The starting design was a 74-residue minibinder that laid two helices against a mostly helical face of its target, a STAS/SEC14 domain-containing protein from Blastopirellula. All structures and binding effects described here were computed, and none was measured.

Target sequence: MENEDFIEYMGDYISVVTTGSDSYARSMTLWKKIIAACQKYNCNNILGQSQTQGELSTMDSFKHIEVFQEAGVTWKHRVAWVASDPEKFEQLKFVETVLRNRSLVNGGLFRTVEEARNWLRGDVTAKAGASKATESN

Starting binder sequence: NKKKKKKRRRLAKNYRDLLAMKGGKIEEYADVKEKAEENEGSEELEEEAEKLKESIINLGLVAKDVLIEYLRVQ

Predicted complex (target, then binder):
């Protein structure tokens, strides 16, 4: 399984799909690419999808504080991340806890792309049907 | 049920690991502060100490949030 980051500008958000394995080093590279895309397209809406295998260690998860700080992720970036696999969702929920503790994330963790997209667009429909998973990350 | 038990175990592991990491950072901080006393004016040692202090605080805060979440899983 190969590590690949698919980043594409969709007109109102940056689409990110990741495959392969997660790690601290991989996340650092990925988030720098994401921020570069945000700058290139003048777009701060990010929709990510994890299609990676394996688990992040507690240390690598905690070190995402450094990832966001060094890559330049700030409150202006709206991050909607999708994990349909229950185990991946729980892994990412811990990362969300780490980042939320430092106010480093403006966004949420979602089970579907549709929920994430609706959240990024901020429409009335998304608010009326928002699931519990749309709490800050 | 099996999902609740697995989630509880994941949270417990994260909590233990965070506390172990914090303990290690506290030891590193003590070492850096000792060296800083021996090398007054070192910007490198002062910067390292500040980074360690920040890490210790963050580890403690995240561990507290993890413990709270663990207690909610009943």
């Amino acid at each position: 399984m190969e590590n690949e980051d698919f980043i594409e500008y969709m007109g109102d958000y940056i689409s990110v799909v990741t495959t392969g394995s997660d790690s601290y080093a991989r996340s650092m590279t990925l988030w720098k690419k994401i921020i570069a895309a945000c700058q290139k397209y003048n777009c701060n809406n990010i929709l990510g999808q994890s299609q990676t295998q394996g688990e992040l260690s507690t240390m690598d998860s905690f070190k995402h504080i450094e990832v966001f700080q060094e890559a330049g992720v700030t409150w202006k970036h709206r991050v909607a991340w999708v994990a349909s696999d229950p185990e991946k969702f729980e892994q990412l929920k811990f990362v969300e806890t780490v980042l939320r503790n430092r106010s480093l994330v403006n966004g949420g963790l979602f089970r579907t792309v549709e929920e994430a997209r609706n959240w990024l667009r901020g429409d009335v429909t998304a608010k009326a049907g928002a699931s519990k998973a749309t709490e800050s990350n | 049920n099996k999902k609740k038990k697995k989630k509880r175990r994941r949270l417990a592991k994260n909590y233990r690991d965070l506390l172990a990491m914090k303990g290690g950072k506290i030891e590193e901080y003590a070492d850096v502060k000792e060296k800083a006393e021996e090398n007054e004016g070192s910007e490198e040692l002062e910067e390292e100490a500040e980074k360690l202090k920040e890490s210790i605080i963050n580890l403690g805060l995240v561990a507290k949030d993890v413990l709270i979440e663990y207690l909610r899983v009943q």

The binder covered a hydrophobic patch around the target's Phe62 and Phe94, using Leu18 and Met21 from helix 1 and Leu59, Val62 and Val66 from helix 2. On helix 1, Asn14 and Asp17 hydrogen-bonded to the target's Thr58, while Lys6, Lys7 and Arg10 faced an acidic group of target residues, Glu55, Glu87 and Glu90. On helix 2, Glu54, Asn58 and Asp65 made polar contacts along the edge formed by the target's Asn101 and Arg102.

Trial 1 introduced N14V+L61E and brought a large predicted loss. On helix 1, Asn14 had bonded to the target's Thr58 while resting against its Phe94, and on helix 2 the backbone of Leu61 had bonded to the target's Asn101. The variant could not be placed reliably, so its contacts were unknown. Valine cannot make a side-chain hydrogen bond, which may have mattered, but either swap could have been responsible. The starting design remained the running best.

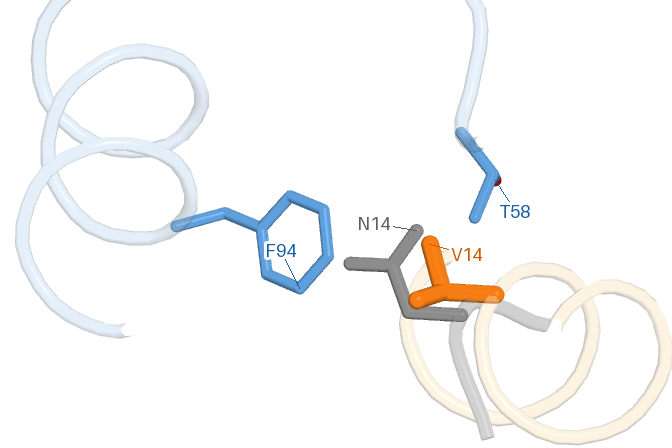
The N14V swap beside the target's Thr58 and Phe94, with the old side chain in gray, the new one in orange and target residues in blue. Throughout, dashed lines are the polar contacts of just the one model drawn; the text goes by what most predictions agree on, which may be fewer bonds.

Trial 2, N58T+L59I, outperformed the starting design in silico. Binder Asn58 had touched the target's Phe62, Ile65 and Arg102, hydrogen-bonding to the arginine. Threonine stayed against Phe62 and Arg102 but gave up that bond and the Ile65 contact. Next door on helix 2, isoleucine met the target's Phe62 as leucine had. These contacts did not explain the gain, and neither swap could be credited alone. Both were carried forward in the new running best.

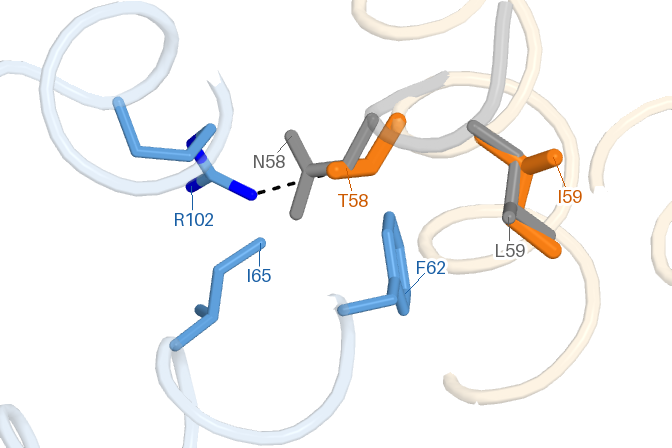
The N58T+L59I swaps with the target's Phe62, Ile65 and Arg102.

In trial 3, L18I+T58V was far inferior to the running best by the score. Binder Leu18 had spanned the target's Thr58 and Phe94, whereas isoleucine reached only Phe94. Valine at binder position 58 kept threonine's partners, Phe62 and Arg102, but offered no hydroxyl. Branching closer to the backbone may have spoiled the fit at position 18, though a wholly nonpolar group beside the target's arginine could also have been costly.

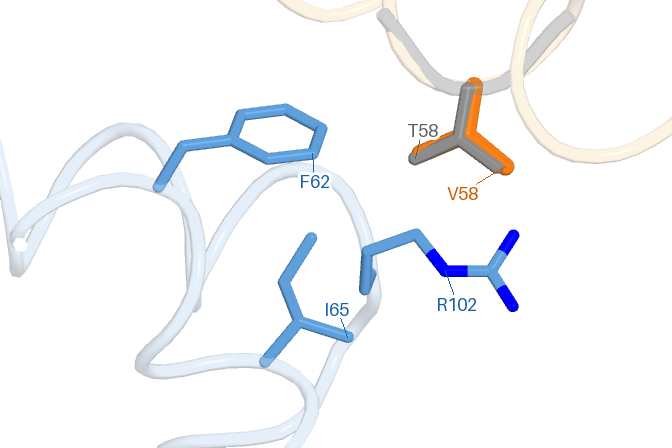
The T58V swap near the target's Phe62, Ile65 and Arg102.

Trial 4 combined N14H+T58D, which was expected to reduce affinity greatly. Histidine preserved the hydrogen bond to the target's Thr58 and the contact with its Phe94, and aspartate added a salt bridge to the target's Arg102. Elsewhere, binder Val62 reached Phe94 and binder Glu69 paired with the target's Lys93. The interface looked richer, so the contacts did not account for the loss. One possibility was that the imidazole ring fitted poorly in a space suited to a small amide.

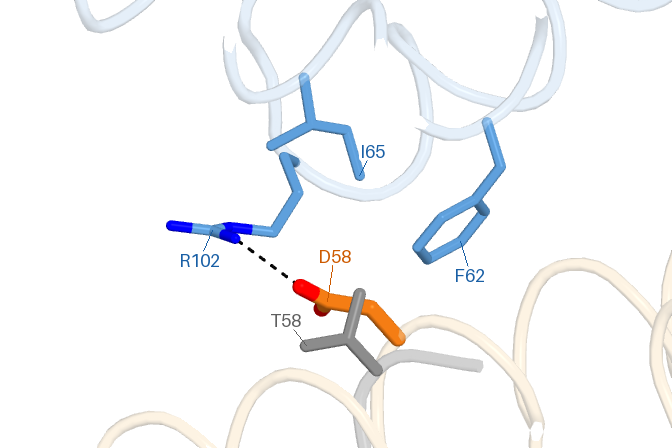
The T58D swap with the target's Phe62, Ile65 and Arg102.

Trial 5, L61H+E69T, left predicted affinity about unchanged. On helix 2, His61 only grazed the target's Asn101, where leucine had made a backbone hydrogen bond, and Thr69 lost the bond that glutamate had made to the target's Thr97. Binder Val62 also shifted from the target's Phe62 to its Phe94. Neither lost bond appeared essential, although the shift might have compensated for them. The swaps were not kept.

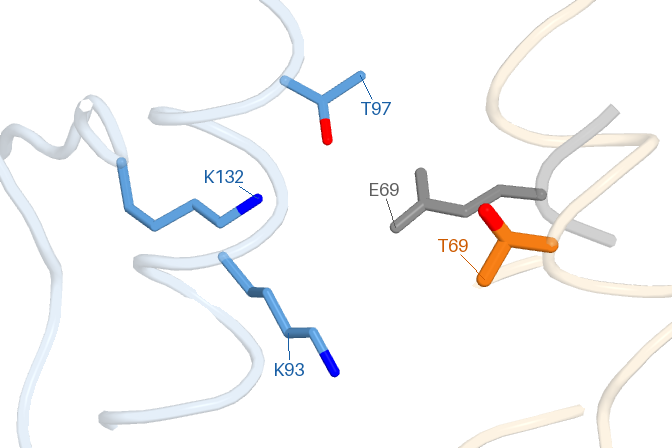
The E69T swap alongside the target's Lys93, Thr97 and Lys132.

With R10K+D17Q, trial 6 underperformed in silico. Binder Arg10 had formed salt bridges to the target's Glu55 and Glu87 and lain against Glu90, but lysine retained only the bridge to Glu55. Further along helix 1, Gln17 still touched the target's Thr58 without making aspartate's hydrogen bond. Arginine's broad guanidinium group can engage several carboxylates more readily than lysine's amine, so preserving the charge may not have been enough. The missing bond at position 17 could equally have contributed.

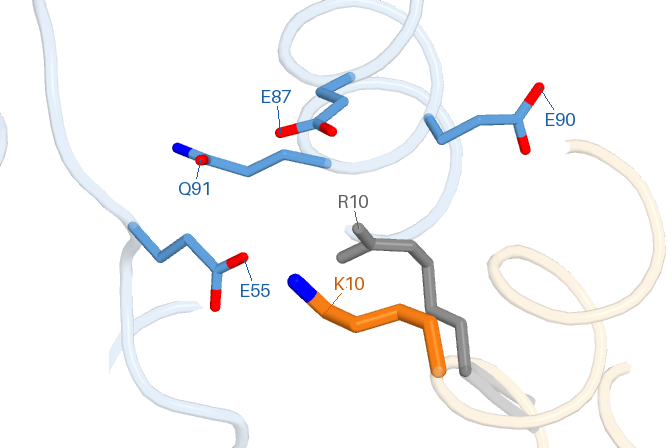
The R10K swap among the target's Glu55, Glu87, Glu90 and Gln91.

Trial 7 tested R10Y+N14L, and the predicted loss was large. No dependable binding arrangement emerged. Tyrosine removed the positive charge that had paired with the target's Glu55 and Glu87, while leucine removed the amide next to its Thr58. Helix 1 plausibly lost polar anchors on successive turns, which added hydrophobic surface could not replace.

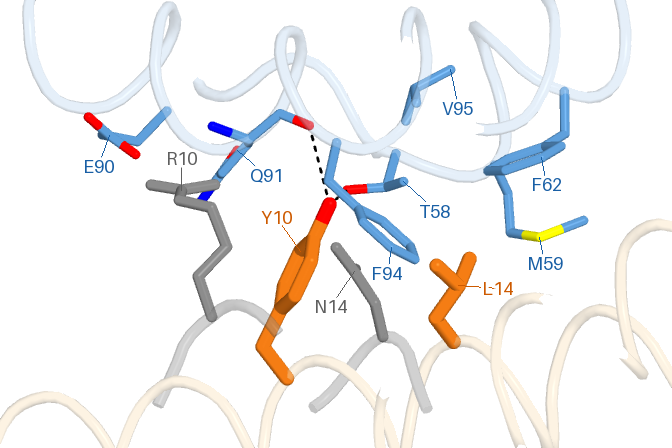
The R10Y+N14L swaps with nearby target residues, including Thr58, Glu90, Gln91 and Phe94.

In trial 8, T58D+L61A was about level with the running best by the score. Binder Asp58 again formed a salt bridge with the target's Arg102, and Ala61 made only a glancing contact with its Asn101. The binder's Lys7 and Val62 gained contacts with the target's Glu90 and Phe94, respectively. Since aspartate was tolerated here, His14 became the likelier cause of the loss in trial 4. The extra salt bridge came with no net benefit, and the running best stood.

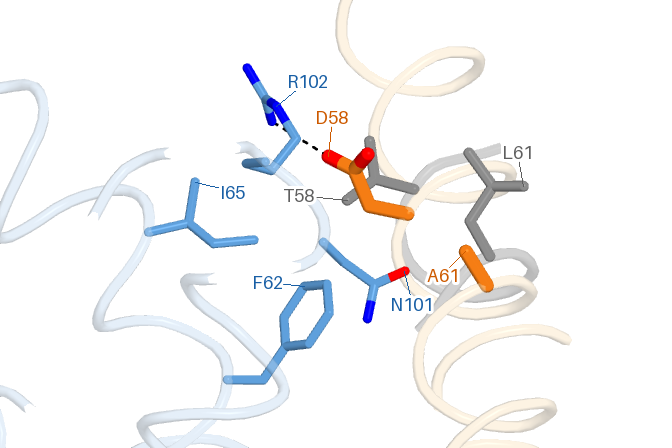
The T58D+L61A swaps beside the target's Phe62, Ile65, Asn101 and Arg102.

Trial 9, R10G+L18F, underperformed by a wide margin in silico. The binder's position on the target became uncertain, leaving only the old contacts as a guide. Glycine removed the side chain that had bridged the target's Glu55 and Glu87, and it also tends to loosen helices. Phenylalanine may have been too bulky for the space Leu18 had filled against the target's Thr58 and Phe94.

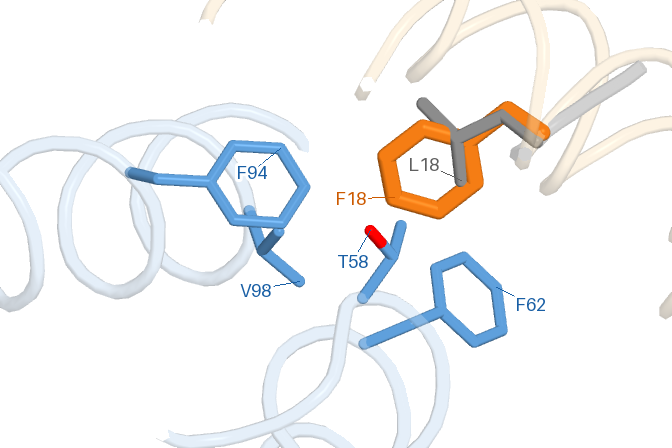
The L18F swap, with the variant laid onto the earlier design's pose, near the target's Thr58, Phe62, Phe94 and Val98.

The swaps in trial 10 were K7E+L18P, and they were expected to reduce affinity sharply. Binder Lys7 had only brushed the target's Glu90, but glutamate would bring a like charge toward it. Proline replaced a leucine that lay on the target's Thr58 and Phe94, and it lacks the backbone hydrogen that a helix normally uses for bonding. Repulsion and a distorted helix 1 were both plausible, though there was no trustworthy complex in which to check them.

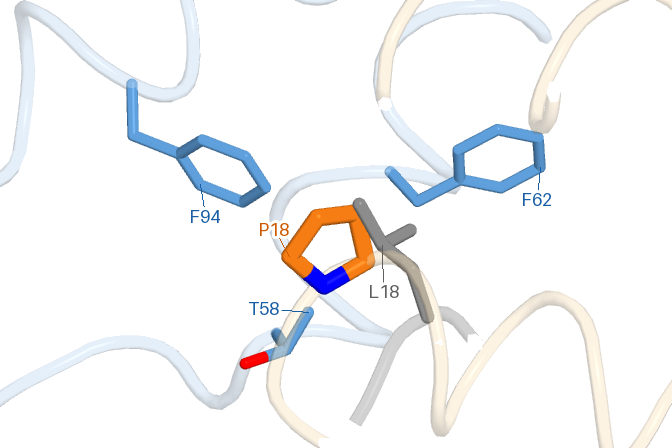
The L18P swap, with the variant superimposed on the earlier design's pose, beside the target's Thr58, Phe62 and Phe94.

Trial 11 paired N14R+L61E and gave a large predicted loss. The variant found no convincing position on the target. Arginine can donate hydrogen bonds, but it was probably too long to reproduce asparagine's fit by the target's Thr58 and Phe94. Glutamate at binder position 61, near the target's Asn101, had also been present in trial 1 and could not be cleared of a share in either loss.

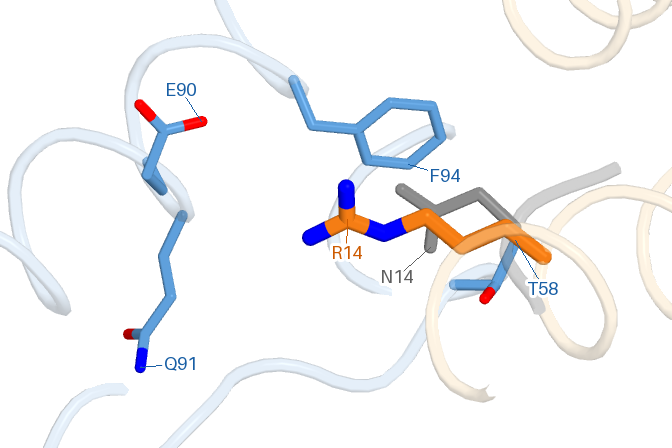
The N14R swap with the target's Thr58, Glu90, Gln91 and Phe94.

Trial 12, N14D+V62I, was far inferior by the score. Binder Val62 had sat against the target's Phe62 and Asn101, and isoleucine's extra carbon may have crowded that site. Aspartate has nearly asparagine's shape, but its side chain cannot donate a hydrogen bond to the target's Thr58 and would put a charge next to Phe94. Both explanations remained tentative because the modelled complex was unreliable.

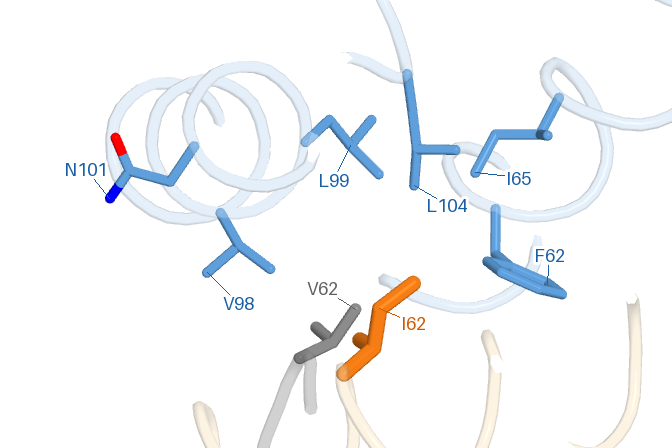
The V62I swap surrounded by target residues including Phe62, Ile65, Val98 and Asn101.

In trial 13, K6A+M21S produced a predicted loss. Binder Lys6 had been only loosely in touch with the target's Glu87, and alanine made no lasting contact. Binder Met21 had covered the target's Met59 and Phe62, while the short, polar serine reached only Met59. Reduced cover of Phe62 seemed the likelier cause, although the swaps were not separated. A new contact between binder Asn14 and the target's Thr58 did not make up the difference.

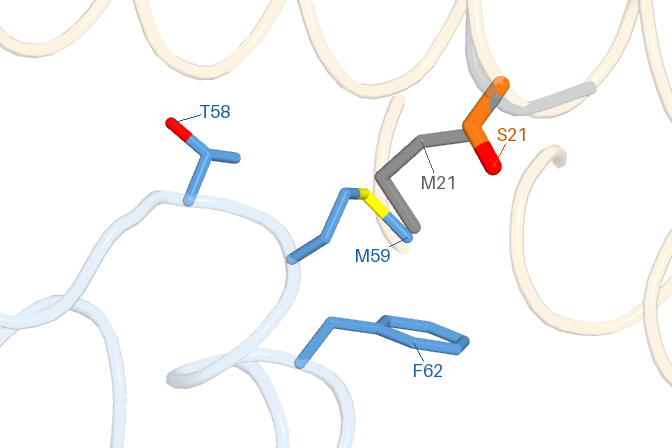
The M21S swap next to the target's Thr58, Met59 and Phe62.

Trial 14 introduced N14Y+V62R, which heavily underperformed in silico. The binder adopted a different pose, in which neither new side chain held a steady contact. Asn14 had engaged the target's Thr58 and Phe94, and Val62 its Phe62 and Asn101. Much larger residues on both helices probably left too little room for the original arrangement.

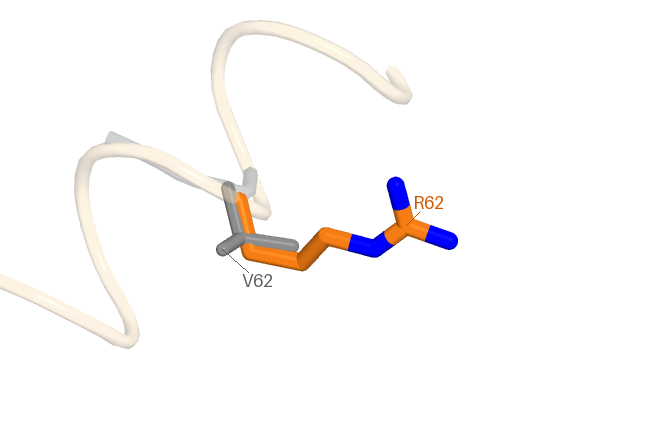
The V62R swap, with the old binder laid onto the new pose and no target residue close enough to be drawn.

For trial 15, R10K+V62T was expected to reduce affinity by a large amount. Lysine again kept only the salt bridge to the target's Glu55. Binder Thr62 left the target's Phe62 for Phe94 and hydrogen-bonded to Asn101. The binder's Leu61 and Asp65 settled against the target's Asn101 and Thr97, respectively, while its Glu69 came near the like-charged target Glu90. R10K had now featured in two losses, which cast suspicion on it, but a hydroxyl in the hydrophobic patch may have added a penalty of its own.

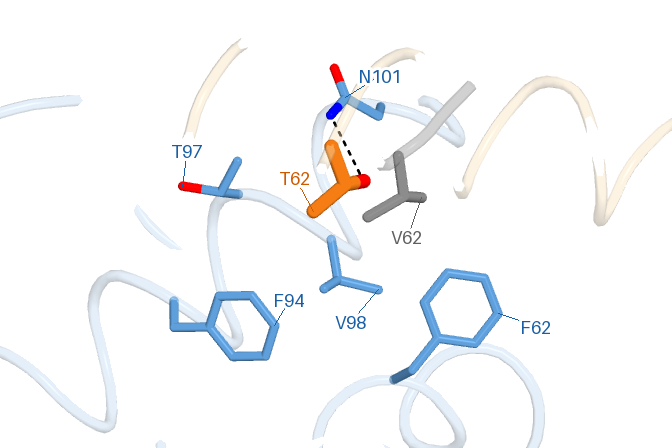
The V62T swap with the target's Phe62, Phe94, Thr97, Val98 and Asn101.

Trial 16, I59L+L61N, was expected to enhance affinity. Binder position 59 returned to leucine and stayed on the target's Phe62, while Asn61 only skimmed the target's Asn101 in place of the earlier backbone bond. Binder Lys7 gained contact with the target's Glu90, and binder Glu69 formed a salt bridge with Lys93, although it also approached Glu90. Binder Val62 lost touch with Phe62. These mixed changes offered no clear explanation, though a polar residue may have suited the lightly engaged position 61. The pair was carried forward as the new running best.

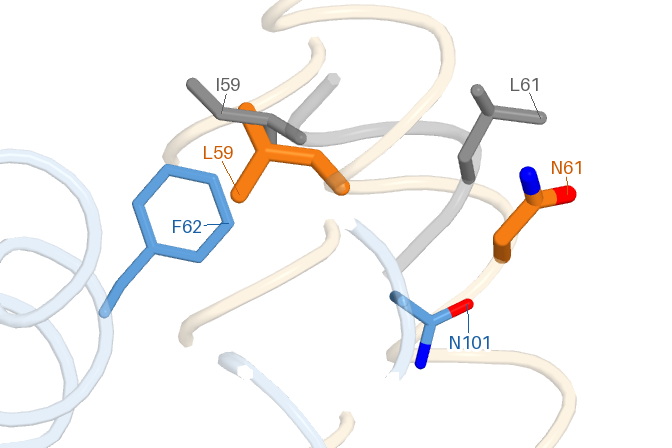
The I59L+L61N swaps beside the target's Phe62 and Asn101.

Trial 17 applied N14H+G23A to that design, and the result was far inferior by the score. The variant had no reliable placement on the target. Gly23 on helix 1 had made no persistent target contact, and alanine usually suits a helix. Together with trial 4, this pointed to histidine disturbing the site at the target's Thr58 and Phe94, although an effect of Ala23 on the binder's fold was not excluded. Neither swap was kept.

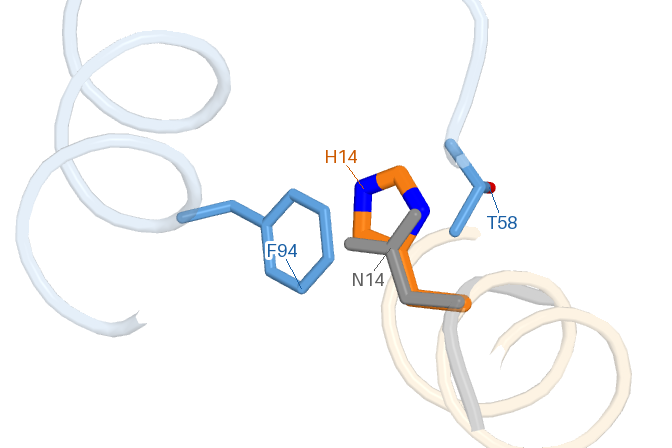
The N14H swap, with the variant laid onto the earlier design's pose, by the target's Thr58 and Phe94.

The best design overall came from trial 16. It was far superior to the start by the score, and its interface was predicted with confidence. Because position 59 had reverted, it differed from the start only by N58T+L61N.

Final binder sequence: NKKKKKKRRRLAKNYRDLLAMKGGKIEEYADVKEKAEENEGSEELEEEAEKLKESIITLGNVAKDVLIEYLRVQ

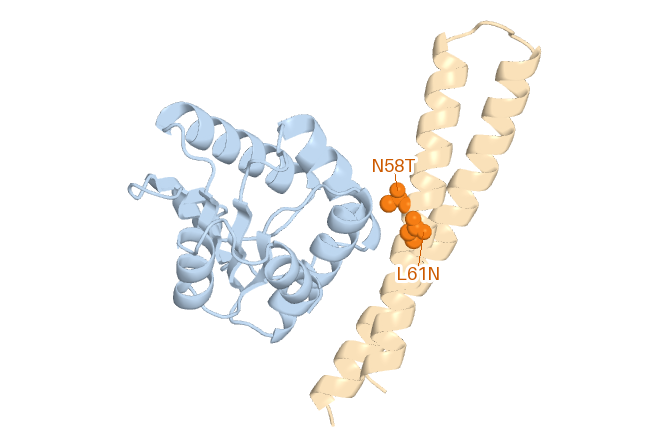
The whole final complex, with the target in pale blue, the binder in pale orange and the side chains changed by N58T+L61N as orange spheres.

The predictions favored a binder that covered the target's Met59, Phe62, Phe94 and Val98 with nonaromatic hydrophobic side chains, namely Leu18, Met21, Leu59, Val62 and Val66. On helix 1 they favored arginine at position 10 for the target's Glu55 and Glu87, and the short hydrogen-bonding residues Asn14 and Asp17 for its Thr58. Every variant that replaced Asn14 suffered a large predicted loss, as did every variant that replaced Leu18 or Val62, though always alongside another swap.

On helix 2, the favored design put a small polar threonine at position 58, beside the target's Arg102, and retained Glu54 and Asp65 as partners for Arg102 and Asn101. Binder position 61 appeared permissive, with asparagine in the best design, and position 69 also seemed to allow change. The predictions argued against bulk or charge at binder positions 14 and 62, reshaping Leu18, shortening Met21, trading Arg10 even for lysine, and placing glycine or proline on the contact face of helix 1. They favored preserving the close fit around the target's Thr58 and Phe94 over simply adding salt bridges or hydrogen bonds.